Shaping a minibinder for a deazaflavin-dependent nitroreductase

The target is a deazaflavin-dependent nitroreductase family protein from Halieaceae, possibly a single domain of it: MGLLQTNLVERALSQPSVIKWLKRIVPPLDLFLLRTSRGWLNTAMQSVALLETTGAKSGQQREIATLCMPHAADFVLVGSNWGQDRDPAWAHNLRANPKPRVSFRGYVGEAYARELVGEERALVWQKLVEFNPQYARYQQGTQRQLPLFLLSRTL

The starting design is a 65-residue minibinder: DEEELKKKMKRLKKYIKKNVKNKFIKEFALEILKNLENAKDFSYDEYEIKFKYLTKFVKFVVKLQ

The site on the target combines a largely hydrophobic helical surface, including W21, L22, I25, V26, L29, F32 and L33, with a loop running through W40, L41, T43, M45 and Q46. Target residues R105 and F131 lie nearby. The binder faces this site with its second and third helices and the loop between them.

All structures and outcomes here are computed, not measured. Each step makes one or two substitutions in the incumbent, the best design so far, and is judged against it.

1. Does predicted binding get better or worse with I32Q? Much worse, most likely. I32, on the binder's second helix, rests against target T43 and M45, and with glutamine there the model finds no convincing bound arrangement. A polar amide is probably a poor partner for the greasy side chain of M45.

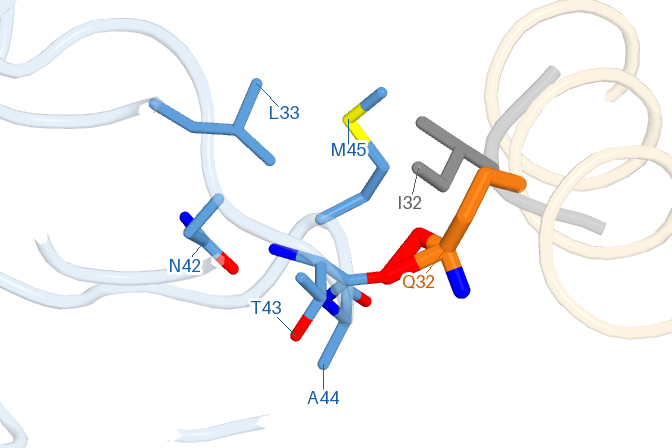
I32Q beside target L33, T43 and M45, with the old side chain in gray, the new one in orange and target residues in blue. Each close-up shows one of several predicted models, with close polar atoms joined by dashes; a bond that most other predictions lack is treated as absent in the text.

2. Does I32M leave the binder ahead of the incumbent or behind it? Ahead, in the prediction. Methionine keeps target T43 and M45 and also reaches L33 and L41, while binder L54 replaces K50 against M45. A longer, flexible, nonpolar side chain seems to fill this space more fully. I32M is carried forward.

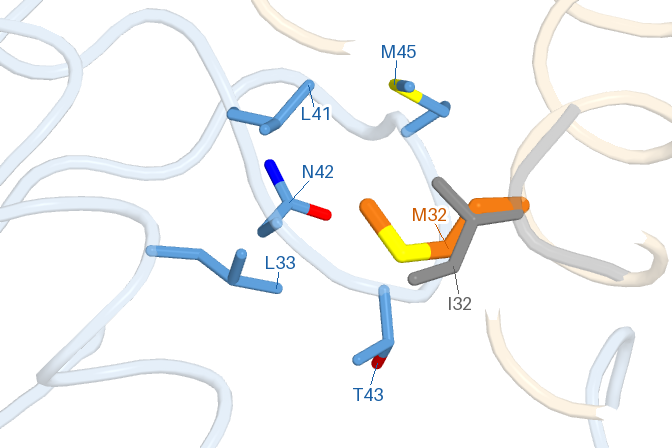
I32M with target L33, L41, T43 and M45.

3. In the model, does D41I/K50R tighten or loosen the complex? It tightens it. In the binder's loop, D41 only grazes target F131, whereas isoleucine settles against the ring. On the third helix, arginine keeps the lysine's hold on target W40, including a backbone hydrogen bond, and adds another to the backbone of Q46. Binder F42 also moves from target R105 to M45. Either substitution could be responsible, and both are kept.

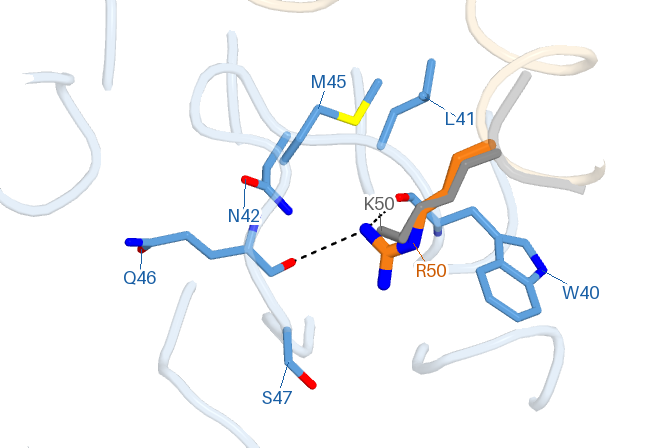
K50R with target W40, M45 and Q46.

4. Is Y53D a downgrade? Yes, a large predicted one. Y53, on the binder's third helix, lies against target S37, W40 and L41, and the variant has no reliable placement. Aspartate removes a broad ring and brings a charge to a mostly nonpolar patch, both plausibly costly.

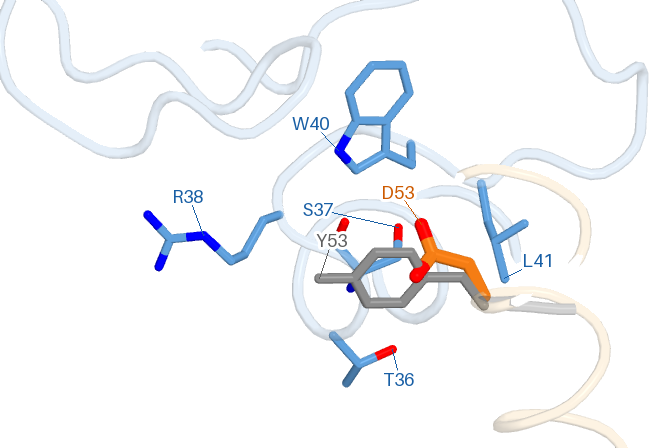
Y53D, laid onto the incumbent's pose, with target S37, W40 and L41.

5. Is the binder predicted to bind better with I41W? No, about the same. Tryptophan brushes target Q46, F131 and N132 in place of isoleucine's firmer contact with F131, and binder R50 loses its hydrogen bond to Q46. The extra bulk appears to buy nothing, so I41 stays.

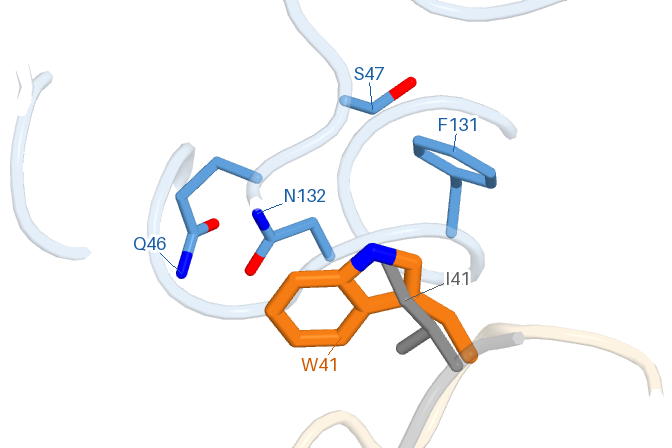
I41W with target Q46, F131 and N132.

6. What would you expect from F24I/M32H? The model expects a steep decline. On the binder's second helix, F24 covers target W21 and M32 nestles among L33, L41, T43 and M45. With both replaced, no trustworthy complex emerges. A polar residue at 32 recalls I32Q, but losing the ring at 24 may matter too.

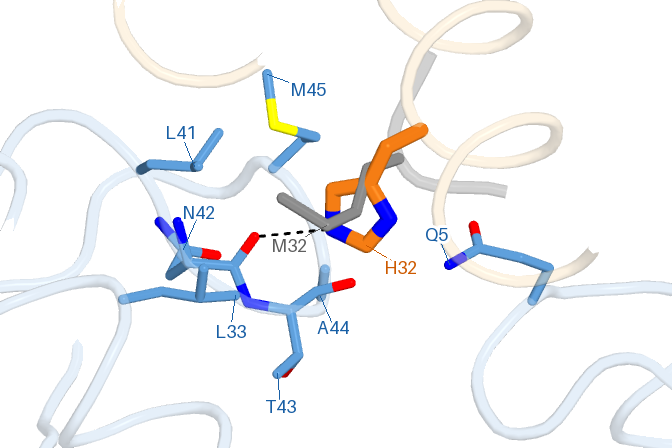
M32H with target L33, L41, T43 and M45.

7. Does binding get better or worse with Y53H? Far worse, the model says, and it cannot place the binder with confidence. Histidine is aromatic, but smaller and more polar than tyrosine, so it presumably covers target W40 and L41 poorly.

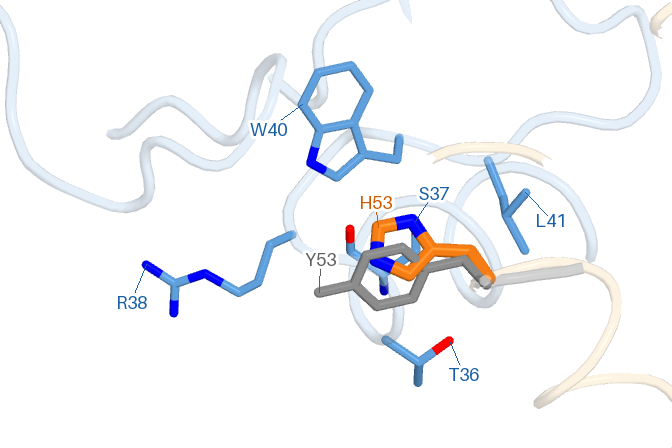
Y53H, laid onto the incumbent's pose, with target S37, W40 and L41.

8. Where does R50Y leave the binder relative to the incumbent? Behind it in predicted binding. Tyrosine still touches target W40, adds M45 and hydrogen-bonds to the backbone of Q46, but the bond to W40's backbone disappears. Binder E46 also leaves W40, and F28 and E31 leave target L8. The missing bond, which both lysine and arginine make, may explain part of the drop.

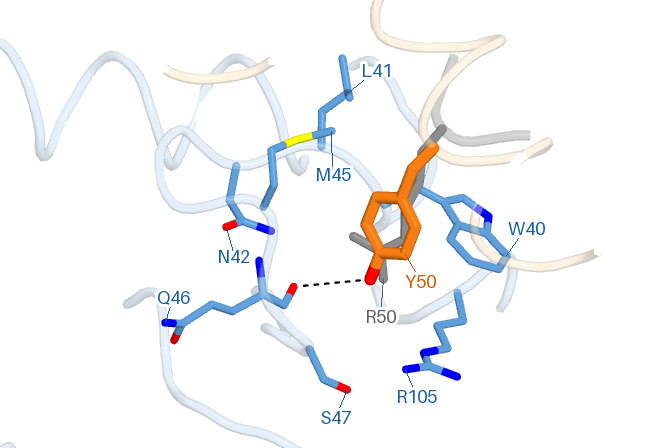
R50Y with target W40, M45 and Q46.

9. Does E31R/L54M tighten or loosen the modelled complex? Neither, to any clear degree. Position 31, on the binder's second helix, gives up target L8 and finds no steady partner. Position 54, on the third, trades M45 for a glancing touch on L41. A few neighboring contacts fade as well, suggesting that all of these are fairly dispensable. The incumbent stands.

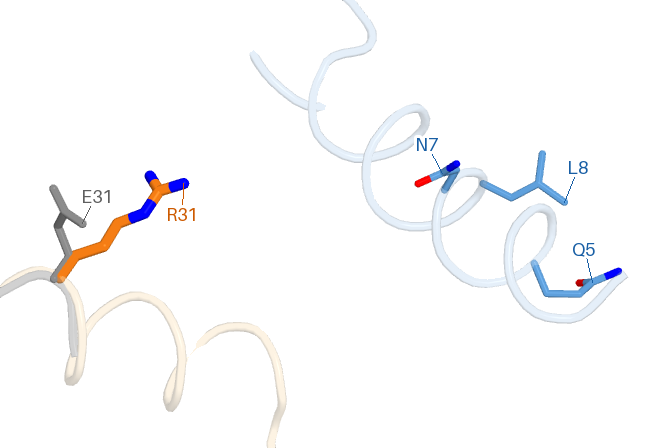
E31R with target Q5, N7 and L8.

10. Should R50L/Y53A count as a downgrade? Yes, a severe one in the model, with no credible bound structure. Leucine cannot make the arginine's hydrogen bonds to the target loop, and alanine strips away the ring lying on S37, W40 and L41. This step cannot separate the two losses.

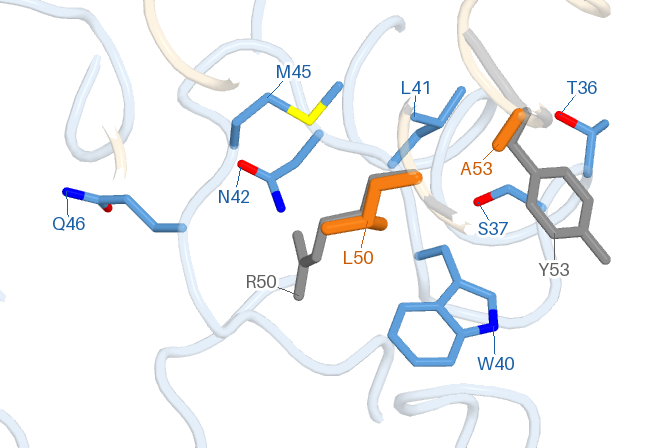
R50L/Y53A, laid onto the incumbent's pose, with target S37, W40, L41 and Q46.

11. Does F28H improve predicted binding? No, it makes it far worse. In the incumbent, F28 on the second helix is surrounded by target L8, W21, L22, I25, V26 and L29. Histidine touches only L29 and T43, and the binder shifts position. This oily patch probably disfavors a polar ring.

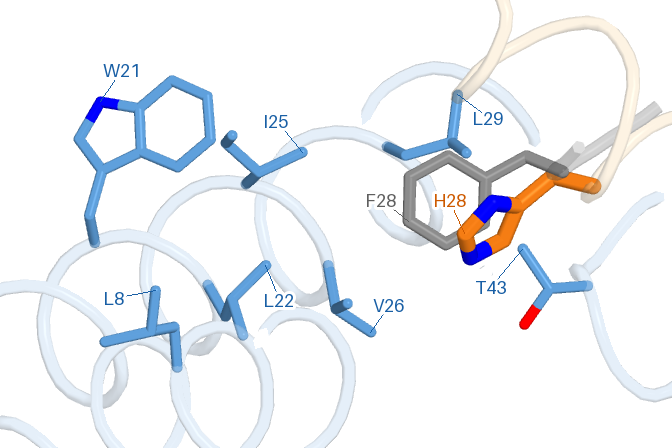
F28H with target W21, L22, I25, V26, L29 and T43.

12. What outcome would you anticipate for R50I/L54V? A sharp predicted decline, with the binder's placement left uncertain. Isoleucine has no side-chain donor for the backbones of target W40 and Q46, and valine is shorter than the leucine that reaches M45. Both also suit helices less well, so the blame is hard to assign.

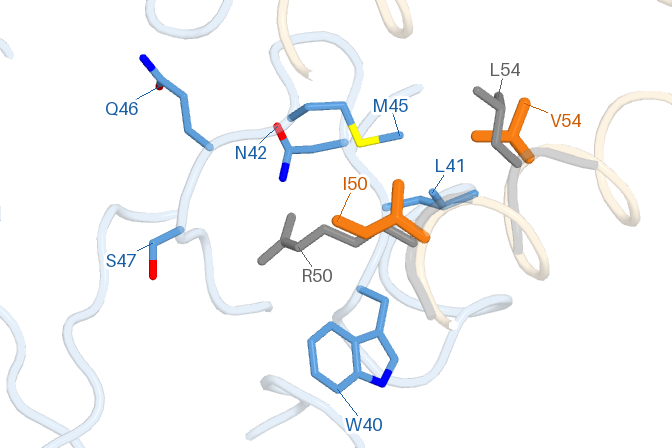
R50I/L54V, laid onto the incumbent's pose, with target W40, M45 and Q46.

13. Is binding likely to be better or worse with E46R? Much worse, by prediction. Binder E46, on the third helix, leans on target W40 and forms a salt bridge with R105, while the variant yields no dependable complex. Reversing the charge likely turns that attraction into repulsion.

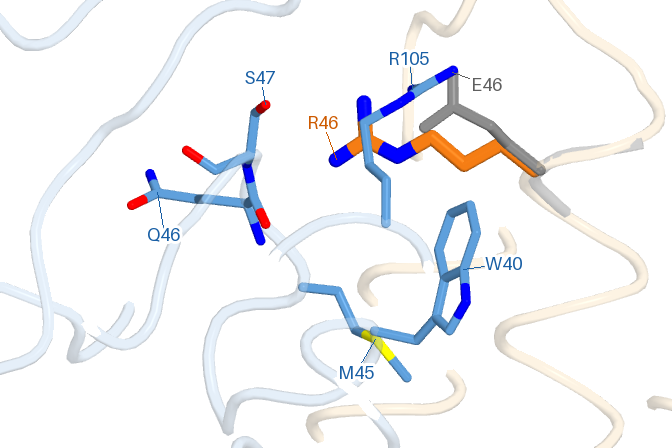
E46R, laid onto the incumbent's pose, with target W40 and R105.

14. Does Y53Q put the binder above or below the incumbent? Far below in computed binding. Glutamine still reaches target W40 and L41, but misses S37, and binder E46 loses its contact with W40. Together with the aspartate and histidine variants, this suggests that the position needs tyrosine's broad aromatic face.

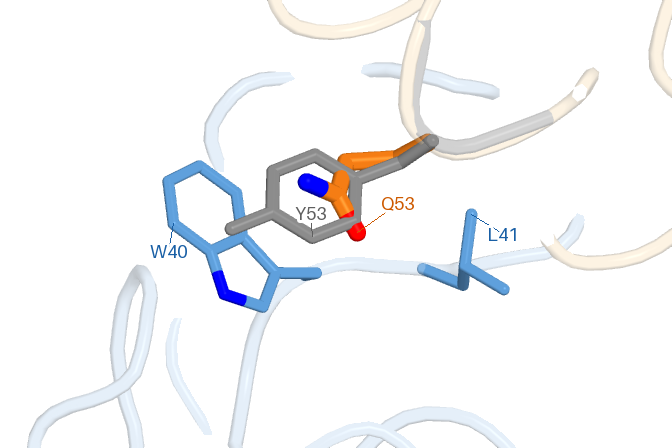
Y53Q with target W40 and L41, the old binder laid onto the new pose.

15. In the model, does R50L tighten or loosen the complex? It loosens it greatly, leaving no well-defined arrangement. The substitution is therefore damaging even without Y53A. Leucine offers no side-chain hydrogen bond to the target loop, whereas tyrosine, which keeps one, loses less. Polar reach seems to be what position 50 supplies.

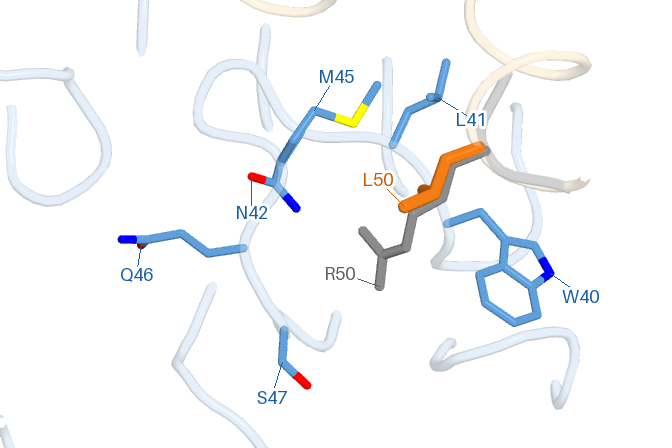
R50L, laid onto the incumbent's pose, with target W40, M45 and Q46.

16. Is F28G/F42Y a downgrade from the incumbent? Yes, in the prediction. Glycine abandons the target's hydrophobic helical patch. In the binder's loop, F42's packing against target M45 and Q46 gives way to tyrosine hydrogen bonds with the backbones of M45, Q46 and S47. The drop is milder than with F28H, perhaps because those bonds compensate or because an empty space costs less than a polar ring.

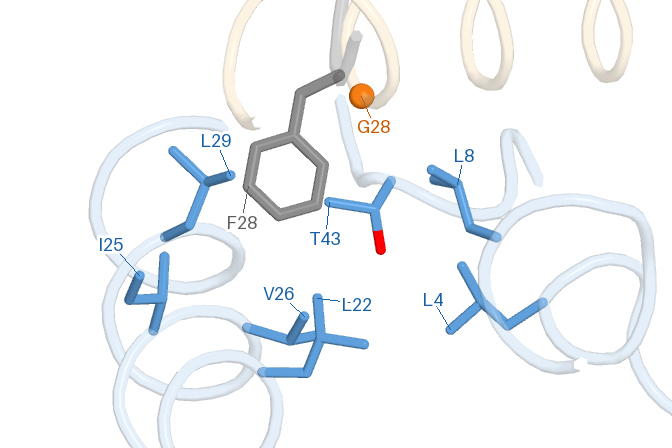
F28G with target L22, I25, V26 and L29.

17. Does the modelled binder do better with L36V? No, far worse. Valine, on the second helix, still touches target M45 as leucine does. However, binder N35 loses its hydrogen bond to the backbone of T43 and its contact with A44, and F42 moves from M45 to R105. Binder F57 and F60 gain contacts with target L29 and F32, but the shorter, branched side chain appears to unsettle the grip on the loop.

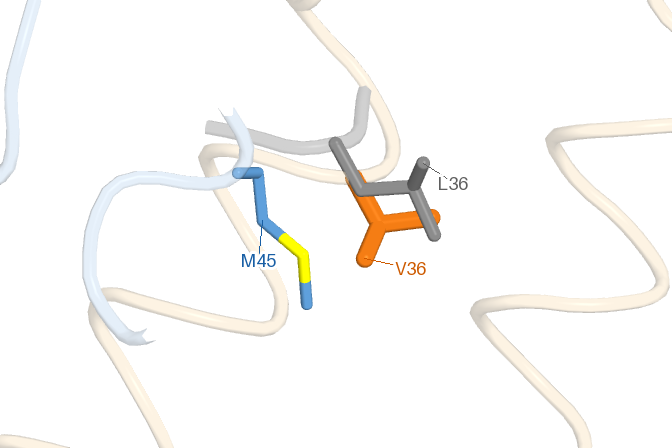
L36V with target M45.

18. What would you expect E27F to do? Improve binding, according to the model. On the binder's second helix, a salt bridge with target R11 is exchanged for a faint touch on L22. Binder F28 and E31 also lose target L8, and L54 loses M45. These contacts do not explain the gain, but E27F is kept.

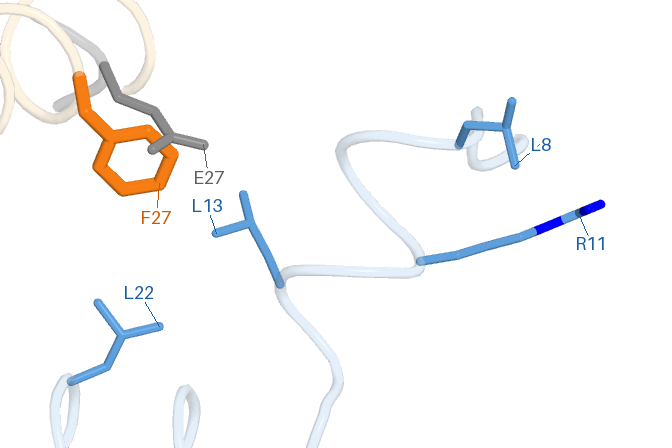
E27F with target L8, R11 and L22.

The best design overall carries E27F/I32M/D41I/K50R. It is predicted to bind far better than the start, with a confidently modelled interface: DEEELKKKMKRLKKYIKKNVKNKFIKFFALEMLKNLENAKIFSYDEYEIRFKYLTKFVKFVVKLQ

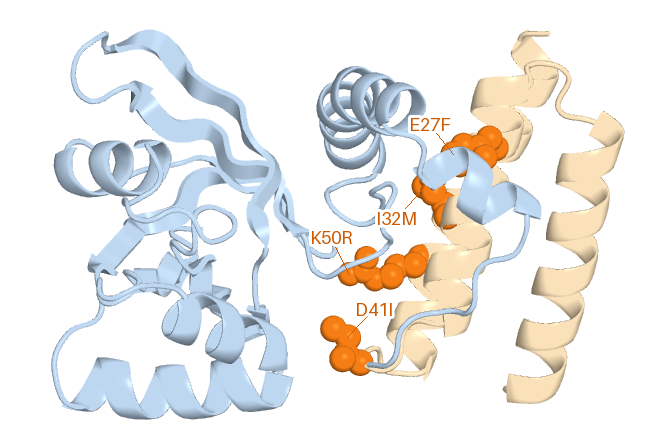
The final complex, with the target in pale blue, the binder in pale orange and side chains that differ from the start as orange spheres.

Against this target, the predictions favor nonpolar side chains along the binder's second helix. F28 covers target L22, I25, V26 and L29, methionine at 32 reaches L33, L41, T43 and M45, and leucine at 36 sits on M45 beside N35's hydrogen bond to the T43 backbone. Phenylalanine is preferred to glutamate at 27, for unclear reasons.

Around target W40, they favor an acid at binder position 46 to pair with R105, a long hydrogen-bond donor such as arginine at 50, and tyrosine at 53. Isoleucine and tryptophan serve about equally at binder position 41, near target F131.

The changes to avoid, by these predictions, are polar side chains at binder positions 28 and 32, valine at 36, a positive charge at 46, an aliphatic residue at 50, and small or more polar replacements for Y53.